The target is a BRCT domain-containing protein from Flavobacteriaceae.

Target sequence: MALSEKLIRILRSNTILSELELNDLSERQGWDIVYRLKPKAELKIEICFTGFSPTEKILLTKLAEENNFHIAKSITVNLNFLCCGENAGPSKMKKAEEQNVISLSAEEFRNLITTGEIPQNTYR

Starting binder: MSLRRRARRMIRRYGRNLELFRRQYGFSEEELEERLEAAEENESAFEALQRAMSEFLDRLFGRRQ

Predicted complex (target, then binder):
Amino acid sequence: MALSEKLIRILRSNTILSELELNDLSERQGWDIVYRLKPKAELKIEICFTGFSPTEKILLTKLAEENNFHIAKSITVNLNFLCCGENAGPSKMKKAEEQNVISLSAEEFRNLITTGEIPQNTYR
Amino acid sequence: MSLRRRARRMIRRYGRNLELFRRQYGFSEEELEERLEAAEENESAFEALQRAMSEFLDRLFGRRQ
């Protein structure tokens, strides 16, 4: 069989490819298709800033908007990052943890923009 | 190094970025688990996941659009 069973199931479930078209794929081509199936929705990396002075929040918000982040005013189910200042409340930080939202300091946020590195210290 | 060990090293290296990737692409947790398992078992699946992650991170953090 040209394609693995798992790959064929995924392609049949997620594409309109005919059996002829499936039979013409290599395993490599098939797995590449799997990761192209979701149209890239508008890139919507959402960040919320909490615990900052008004002046700090304005500057951080502007920096975020310049780098394709969308600003959220609260911790929604779609929030990707919570950026916490010194006055961040424990209730918001707990809610973020419960929803697997990635928490960042302002320094970590700036570093994320310049390097692409998310803090990797998760549970140990 | 075996494919399984290479895939597990890749998964550790990406860390929390895999969760960001999952959310952005609309995968359920179960779907991501299937993709990670496939990467441990199939070289083409491993390479496709690696390429997808690299492109995702480049779009998000490495190149401004």

All structures and outcomes here are computed rather than measured, with each mutation's effect inferred from how a model rates the predicted interface.

## Design 1

Q: What do Q24Y and E34D do to the starting binder?

A: The pair comes out ahead in the prediction and becomes the parent, the design that further mutations build on. In binder helix 1, Gln24 lies against target Leu43, whereas Tyr24 meets target Lys40 and forms a backbone hydrogen bond with Ala41. In helix 2, Glu34 only grazes target Lys6, while Asp34 makes a salt bridge with Arg9. The whole binder also shifts, and neither mutation can take sole credit.

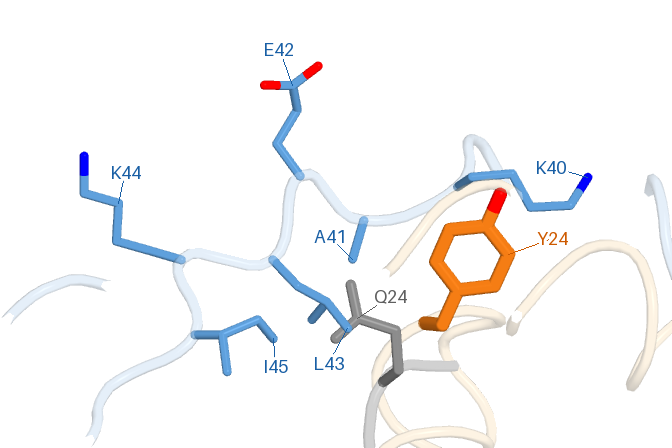
Q24Y near target Lys40, Ala41 and Leu43, with the old side chain gray, the new one orange and target residues blue. Only one of the repeated predictions is pictured each time, with dashes for its possible hydrogen bonds; some don't hold up in repeat predictions, and the text doesn't count them.

## Design 2

Q: Does removing a helix 1 hydroxyl with Y25F matter?

A: The design comes out level, so the parent stays. Either ring rests against target Tyr35 and Lys40, which suggests that the hydroxyl adds little.

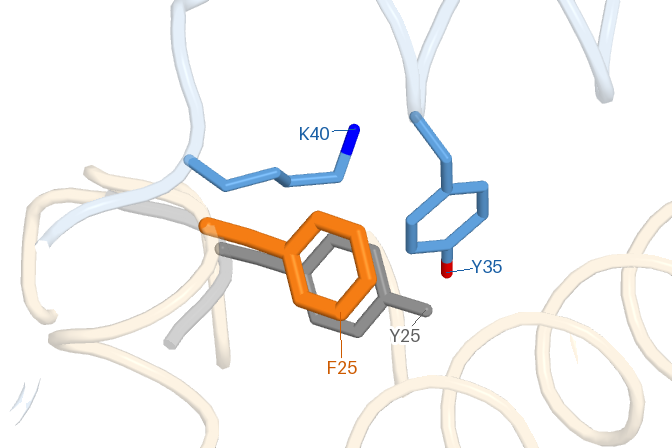
Y25F beside target Tyr35 and Lys40.

## Design 3

Q: How does G26Y fare in the loop after helix 1?

A: It falls behind the parent in the prediction. The backbone of binder Gly26 hydrogen-bonds to target Lys38, while Tyr26 instead contacts Pro39, Lys40 and Ala41. Binder Glu31 also loses its salt bridge to that same Lys38. Glycine's flexibility may let the loop adopt a shape that supports both bonds.

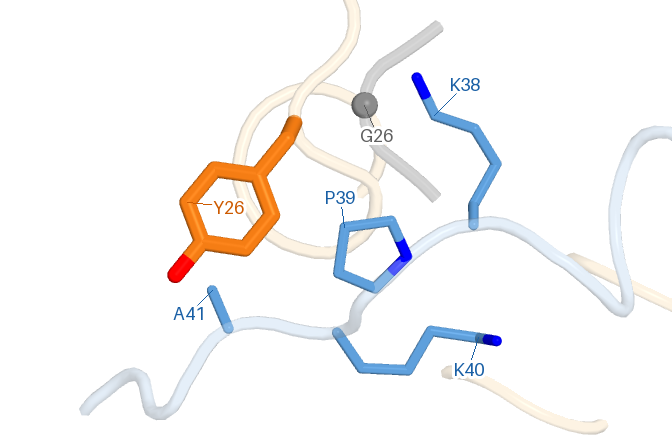
G26Y with target Lys38 through Ala41.

## Design 4

Q: What happens with Y24W, E37Y and A45L, one in each helix?

A: This design comes out far behind, and the model cannot place it reliably. In the parent, Tyr24 engages target Lys40 and Ala41, Glu37 pairs with target Lys6, and Ala45 sits against target Trp31. Added bulk or lost charge could be responsible, but these effects cannot be separated.

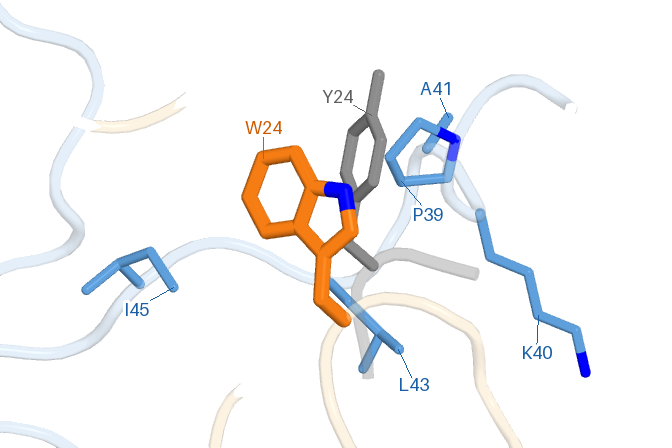
Y24W near target Lys40, Ala41 and Leu43.

## Design 5

Q: What about A45V and A48Y, both in helix 3?

A: The prediction puts them far behind the parent, with no dependable binding arrangement. Both original alanines lie against target Trp31, and binder Ala48 also meets target Tyr35. Small side chains may be what lets the helix approach these rings.

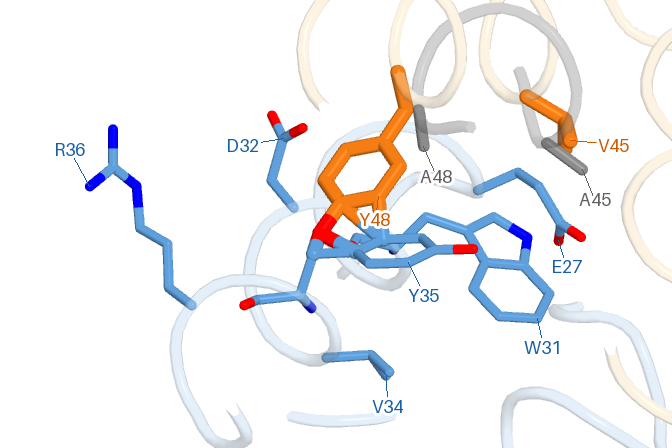
A45V and A48Y near target Trp31 and Tyr35.

## Design 6

Q: How do R12T, R23S and E41D compare with the parent?

A: They come out far behind, and the binder's placement is uncertain. The parent's Arg23, in helix 1, leans on target Leu43, while its Arg12 (helix 1) and Glu41 (helix 2) only brush target Gln120 and Lys6, respectively. These modest contacts do not explain so large a drop.

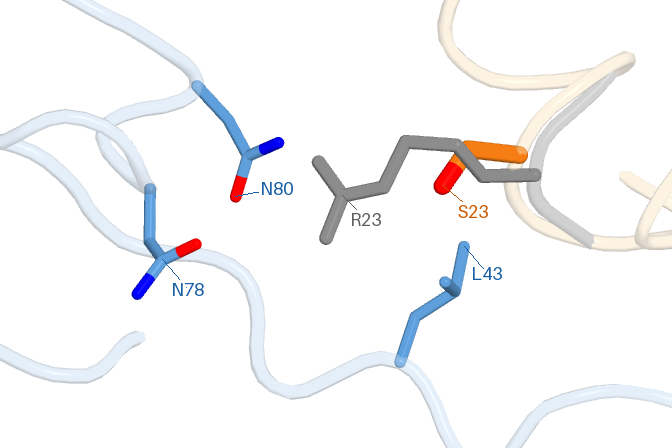
R23S, laid onto the parent's pose, near target Leu43, Asn78 and Asn80.

## Design 7

Q: What follows from combining M1S, R35I and S44A?

A: The combination comes out ahead in the prediction and is the new parent. In helix 2, Arg35 contacts target Ile10 and Val34, whereas Ile35 contacts Ile10 and Trp31. A nonpolar side chain plausibly suits this hydrophobic patch, though it is not tested alone. Binder position 44 in helix 3 keeps its contact with target Glu27, and position 1 has no lasting partner either way. Binder Glu31 trades its salt bridge with target Lys38 for a hydrogen bond to Asn14.

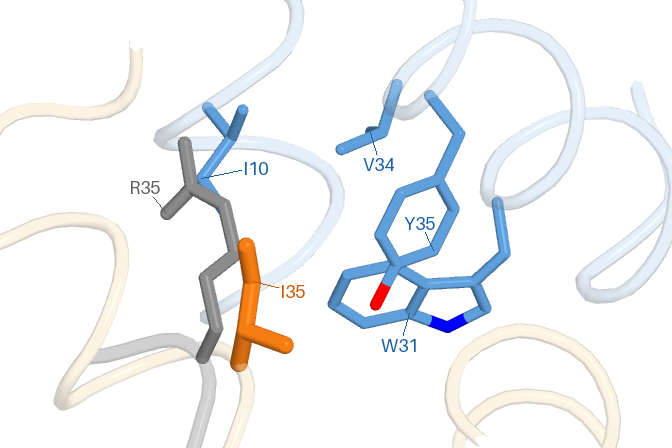
R35I among target Ile10, Trp31, Val34 and Tyr35.

## Design 8

Q: Where do Y25G and A44I leave the binder?

A: They leave it behind the parent in the prediction. Binder Ile44 reaches target Arg28 as well as Glu27, but Gly25 has no ring to lay against target Tyr35 and Lys40. Neighbouring Tyr24 also loses its hold on target Lys40 and Ala41. The losses in helix 1 may outweigh the added contacts.

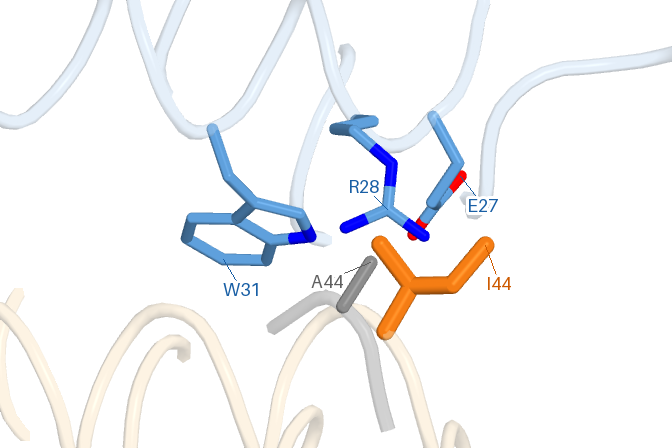
A44I beside target Glu27, Arg28 and Trp31.

## Design 9

Q: What does adding a charge to helix 2 with A38E do?

A: The mutation comes out behind. Binder Ala38 fits against target Lys6 and Trp31. Glu38 gains a hydrogen bond to target Ser4 and a salt bridge with Lys6, but sits near the negative Glu27. Binder Glu41 also loses its own bridge to target Lys6, so repulsion and competition may cancel the benefit.

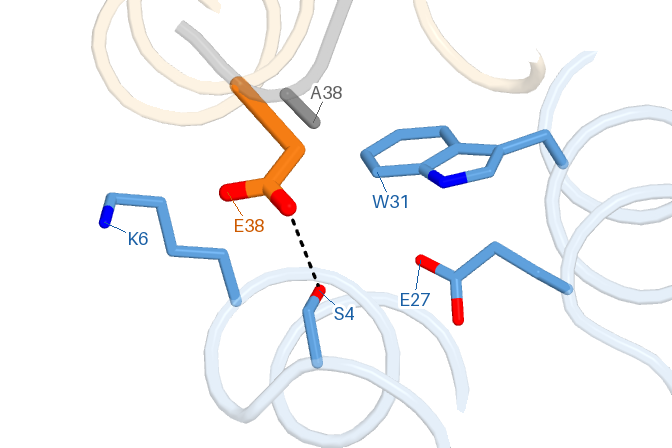
A38E among target Ser4, Lys6, Glu27 and Trp31.

## Design 10

Q: How does the parent respond to R16S, E31Y and L60S?

A: The result is far behind in the prediction. In helix 1, Arg16 hydrogen-bonds to the backbone of target Asn100 and Val101 and lies along Ile102, while Ser16 hardly reaches the target. In helix 2, Tyr31 replaces a hydrogen bond to target Asn14 with packing against Ile10 and Asn14. In helix 3, Ser60 still meets target Ile45 but offers less nonpolar surface than leucine. Either serine could be costly, though neither is isolated.

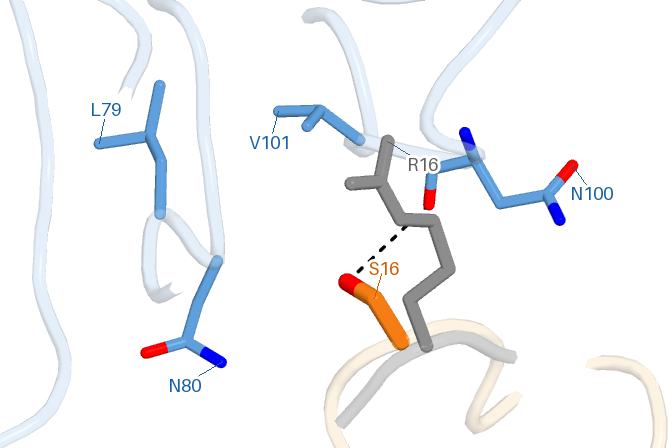
R16S, with the old binder laid onto the new pose, near target Leu79, Asn80, Asn100 and Val101.

## Design 11

Q: Do R13K and N17F in helix 1 change the ranking?

A: They come out about even with the parent and are not kept. Binder Asn17 contacts target Ile118, and Phe17 adds Phe81 and Ile102. Binder Arg13 has no steady partner, and Lys13 only skims target Gln120. More hydrophobic contact need not improve a prediction.

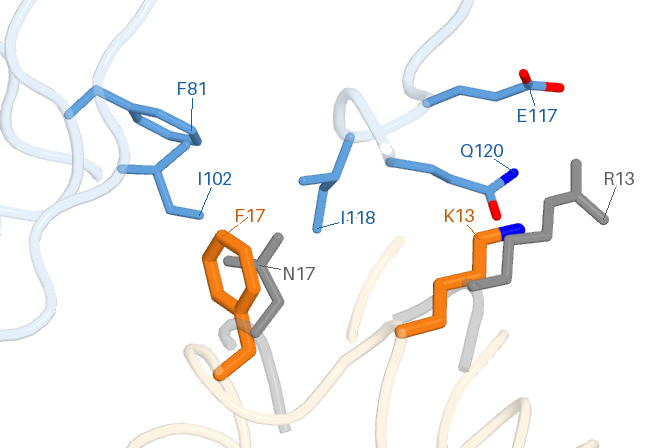
N17F and R13K near target Phe81, Ile102, Ile118 and Gln120.

## Design 12

Q: What is the effect of R12H with L57T?

A: The prediction is essentially unchanged, and the parent stays. Neither original residue consistently touches the target. His12 in helix 1 now meets target Tyr123, and Thr57 in helix 3 meets target Gly116, with no evident net benefit.

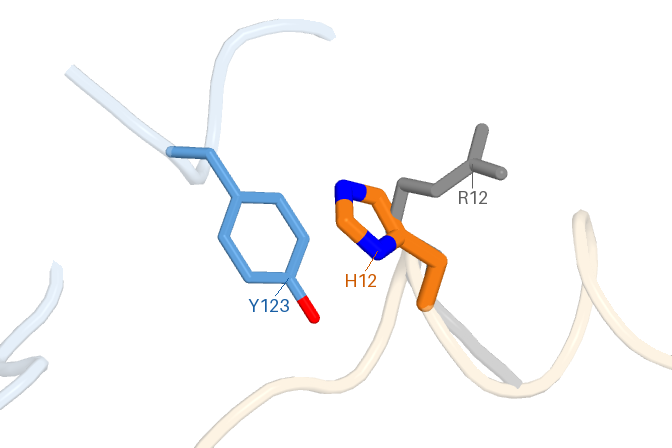
R12H beside target Tyr123, with the old binder laid onto the new pose.

## Design 13

Q: How does E31Y fare when paired with N17Y?

A: This design ties with the parent, which is retained. Binder Tyr17 adds target Ile102 to the existing Ile118 contact. Binder Tyr31 hydrogen-bonds to target Asn14, as glutamate does, and also rests on Ile10. Its tolerance here suggests that E31Y alone does not account for design 10.

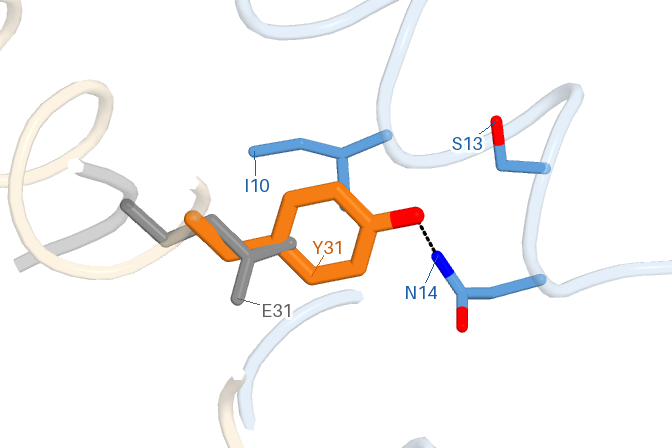
E31Y near target Ile10, Ser13 and Asn14.

## Design 14

Q: What comes of shortening a helix 3 side chain with E55D?

A: It comes out behind in the prediction. Binder Glu55 makes glancing contact with target Lys40, and Asp55 has no stable contact. That difference explains little, though aspartate's lower preference for helices may contribute.

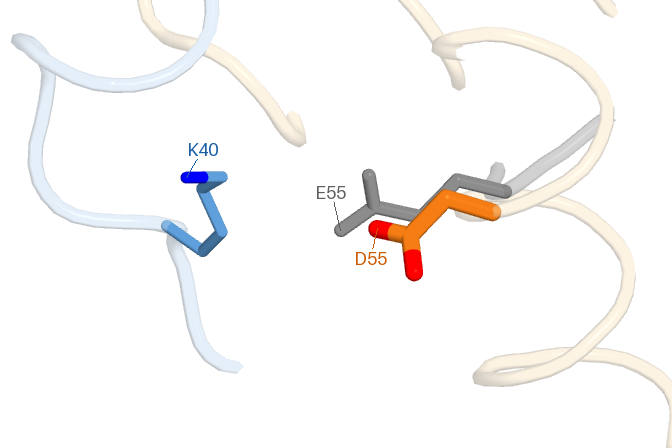
E55D near target Lys40.

## Design 15

Q: How does M10F in helix 1 compare?

A: It comes out far ahead in the prediction and becomes the parent. Neither Met10 nor Phe10 holds a contact with the target, so the effect appears indirect. Nearby, binder Arg12 gains a backbone hydrogen bond to target Gln120, while binder Tyr14 and Arg16 gain contacts with target Glu117 and Ile118, respectively. The ring may adjust how helix 1 sits against this target loop.

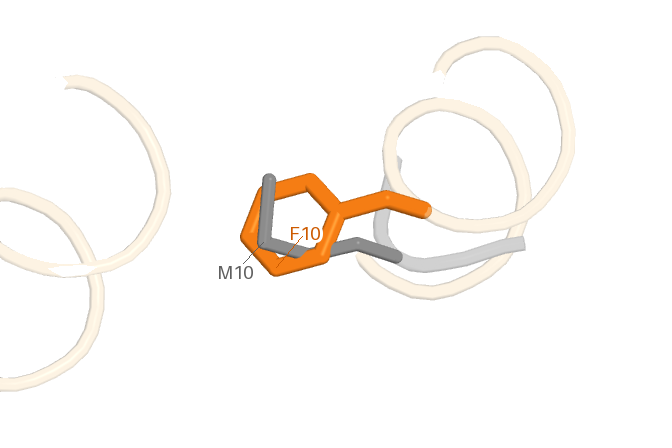
M10F, with no target residue close enough to be drawn.

## Design 16

Q: What does A48W do on its own?

A: The design lands far behind the parent in the prediction. Binder Trp48 keeps alanine's contacts with target Trp31 and Tyr35, adding Val34 and a hydrogen bond to the Trp31 backbone. However, binder Phe21, Phe27 and Ala52 all lose contact with target Tyr35. A bulky ring probably disrupts this shared packing, which also fits design 5.

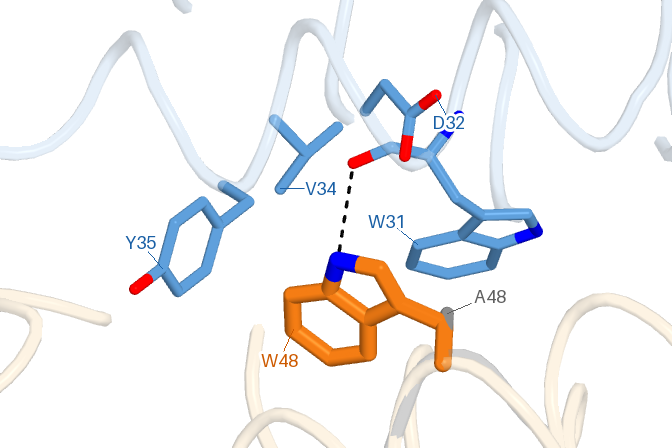
A48W among target Trp31, Asp32, Val34 and Tyr35.

## What the predictions favor

The best overall is design 15, which carries M1S, M10F, Q24Y, E34D, R35I and S44A and comes out far ahead of the start, with a confidently predicted interface.

Its sequence: SSLRRRARRFIRRYGRNLELFRRYYGFSEEELEDILEAAEENEAAFEALQRAMSEFLDRLFGRRQ

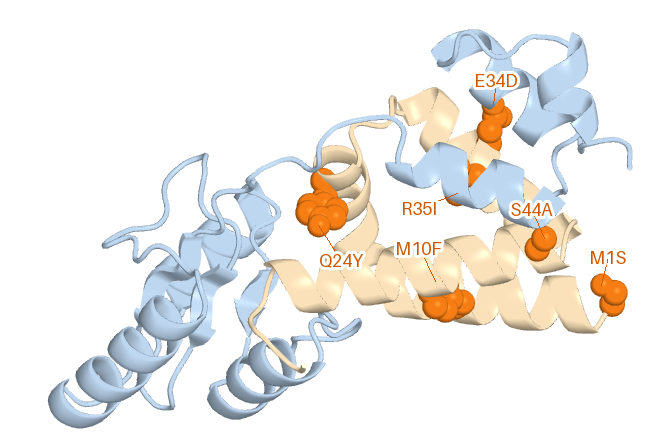
The final complex, with the target pale blue, the binder pale orange and side chains that differ from the start as orange spheres.

The predictions favor close nonpolar packing around target Trp31 and Tyr35. The binder supplies it with alanines at 38, 45, 48 and 52, isoleucine at 35 and aromatic rings at 21, 25 and 27. Beside these, binder Tyr24 and Gly26 make backbone hydrogen bonds to the target loop spanning Lys38 to Ala41.

They also favor phenylalanine at binder position 10, with Arg16 and its neighbours engaging target Gly116 through Gln120. Hydrophobic binder residues Leu20, Leu60 and Phe61 cover the patch around target Ile45, and acidic residues at 34, 37 and 41 pair with target Arg9 and Lys6. Binder positions 17 and 31 appear to tolerate aromatic replacements.

The predictions argue against bulk at binder positions 26 and 48, glutamate at 38 and aspartate at 55. Less certainly, since these mutations come in groups, they also disfavor enlarging Ala45 or cutting back Arg16, Tyr25 and Leu60.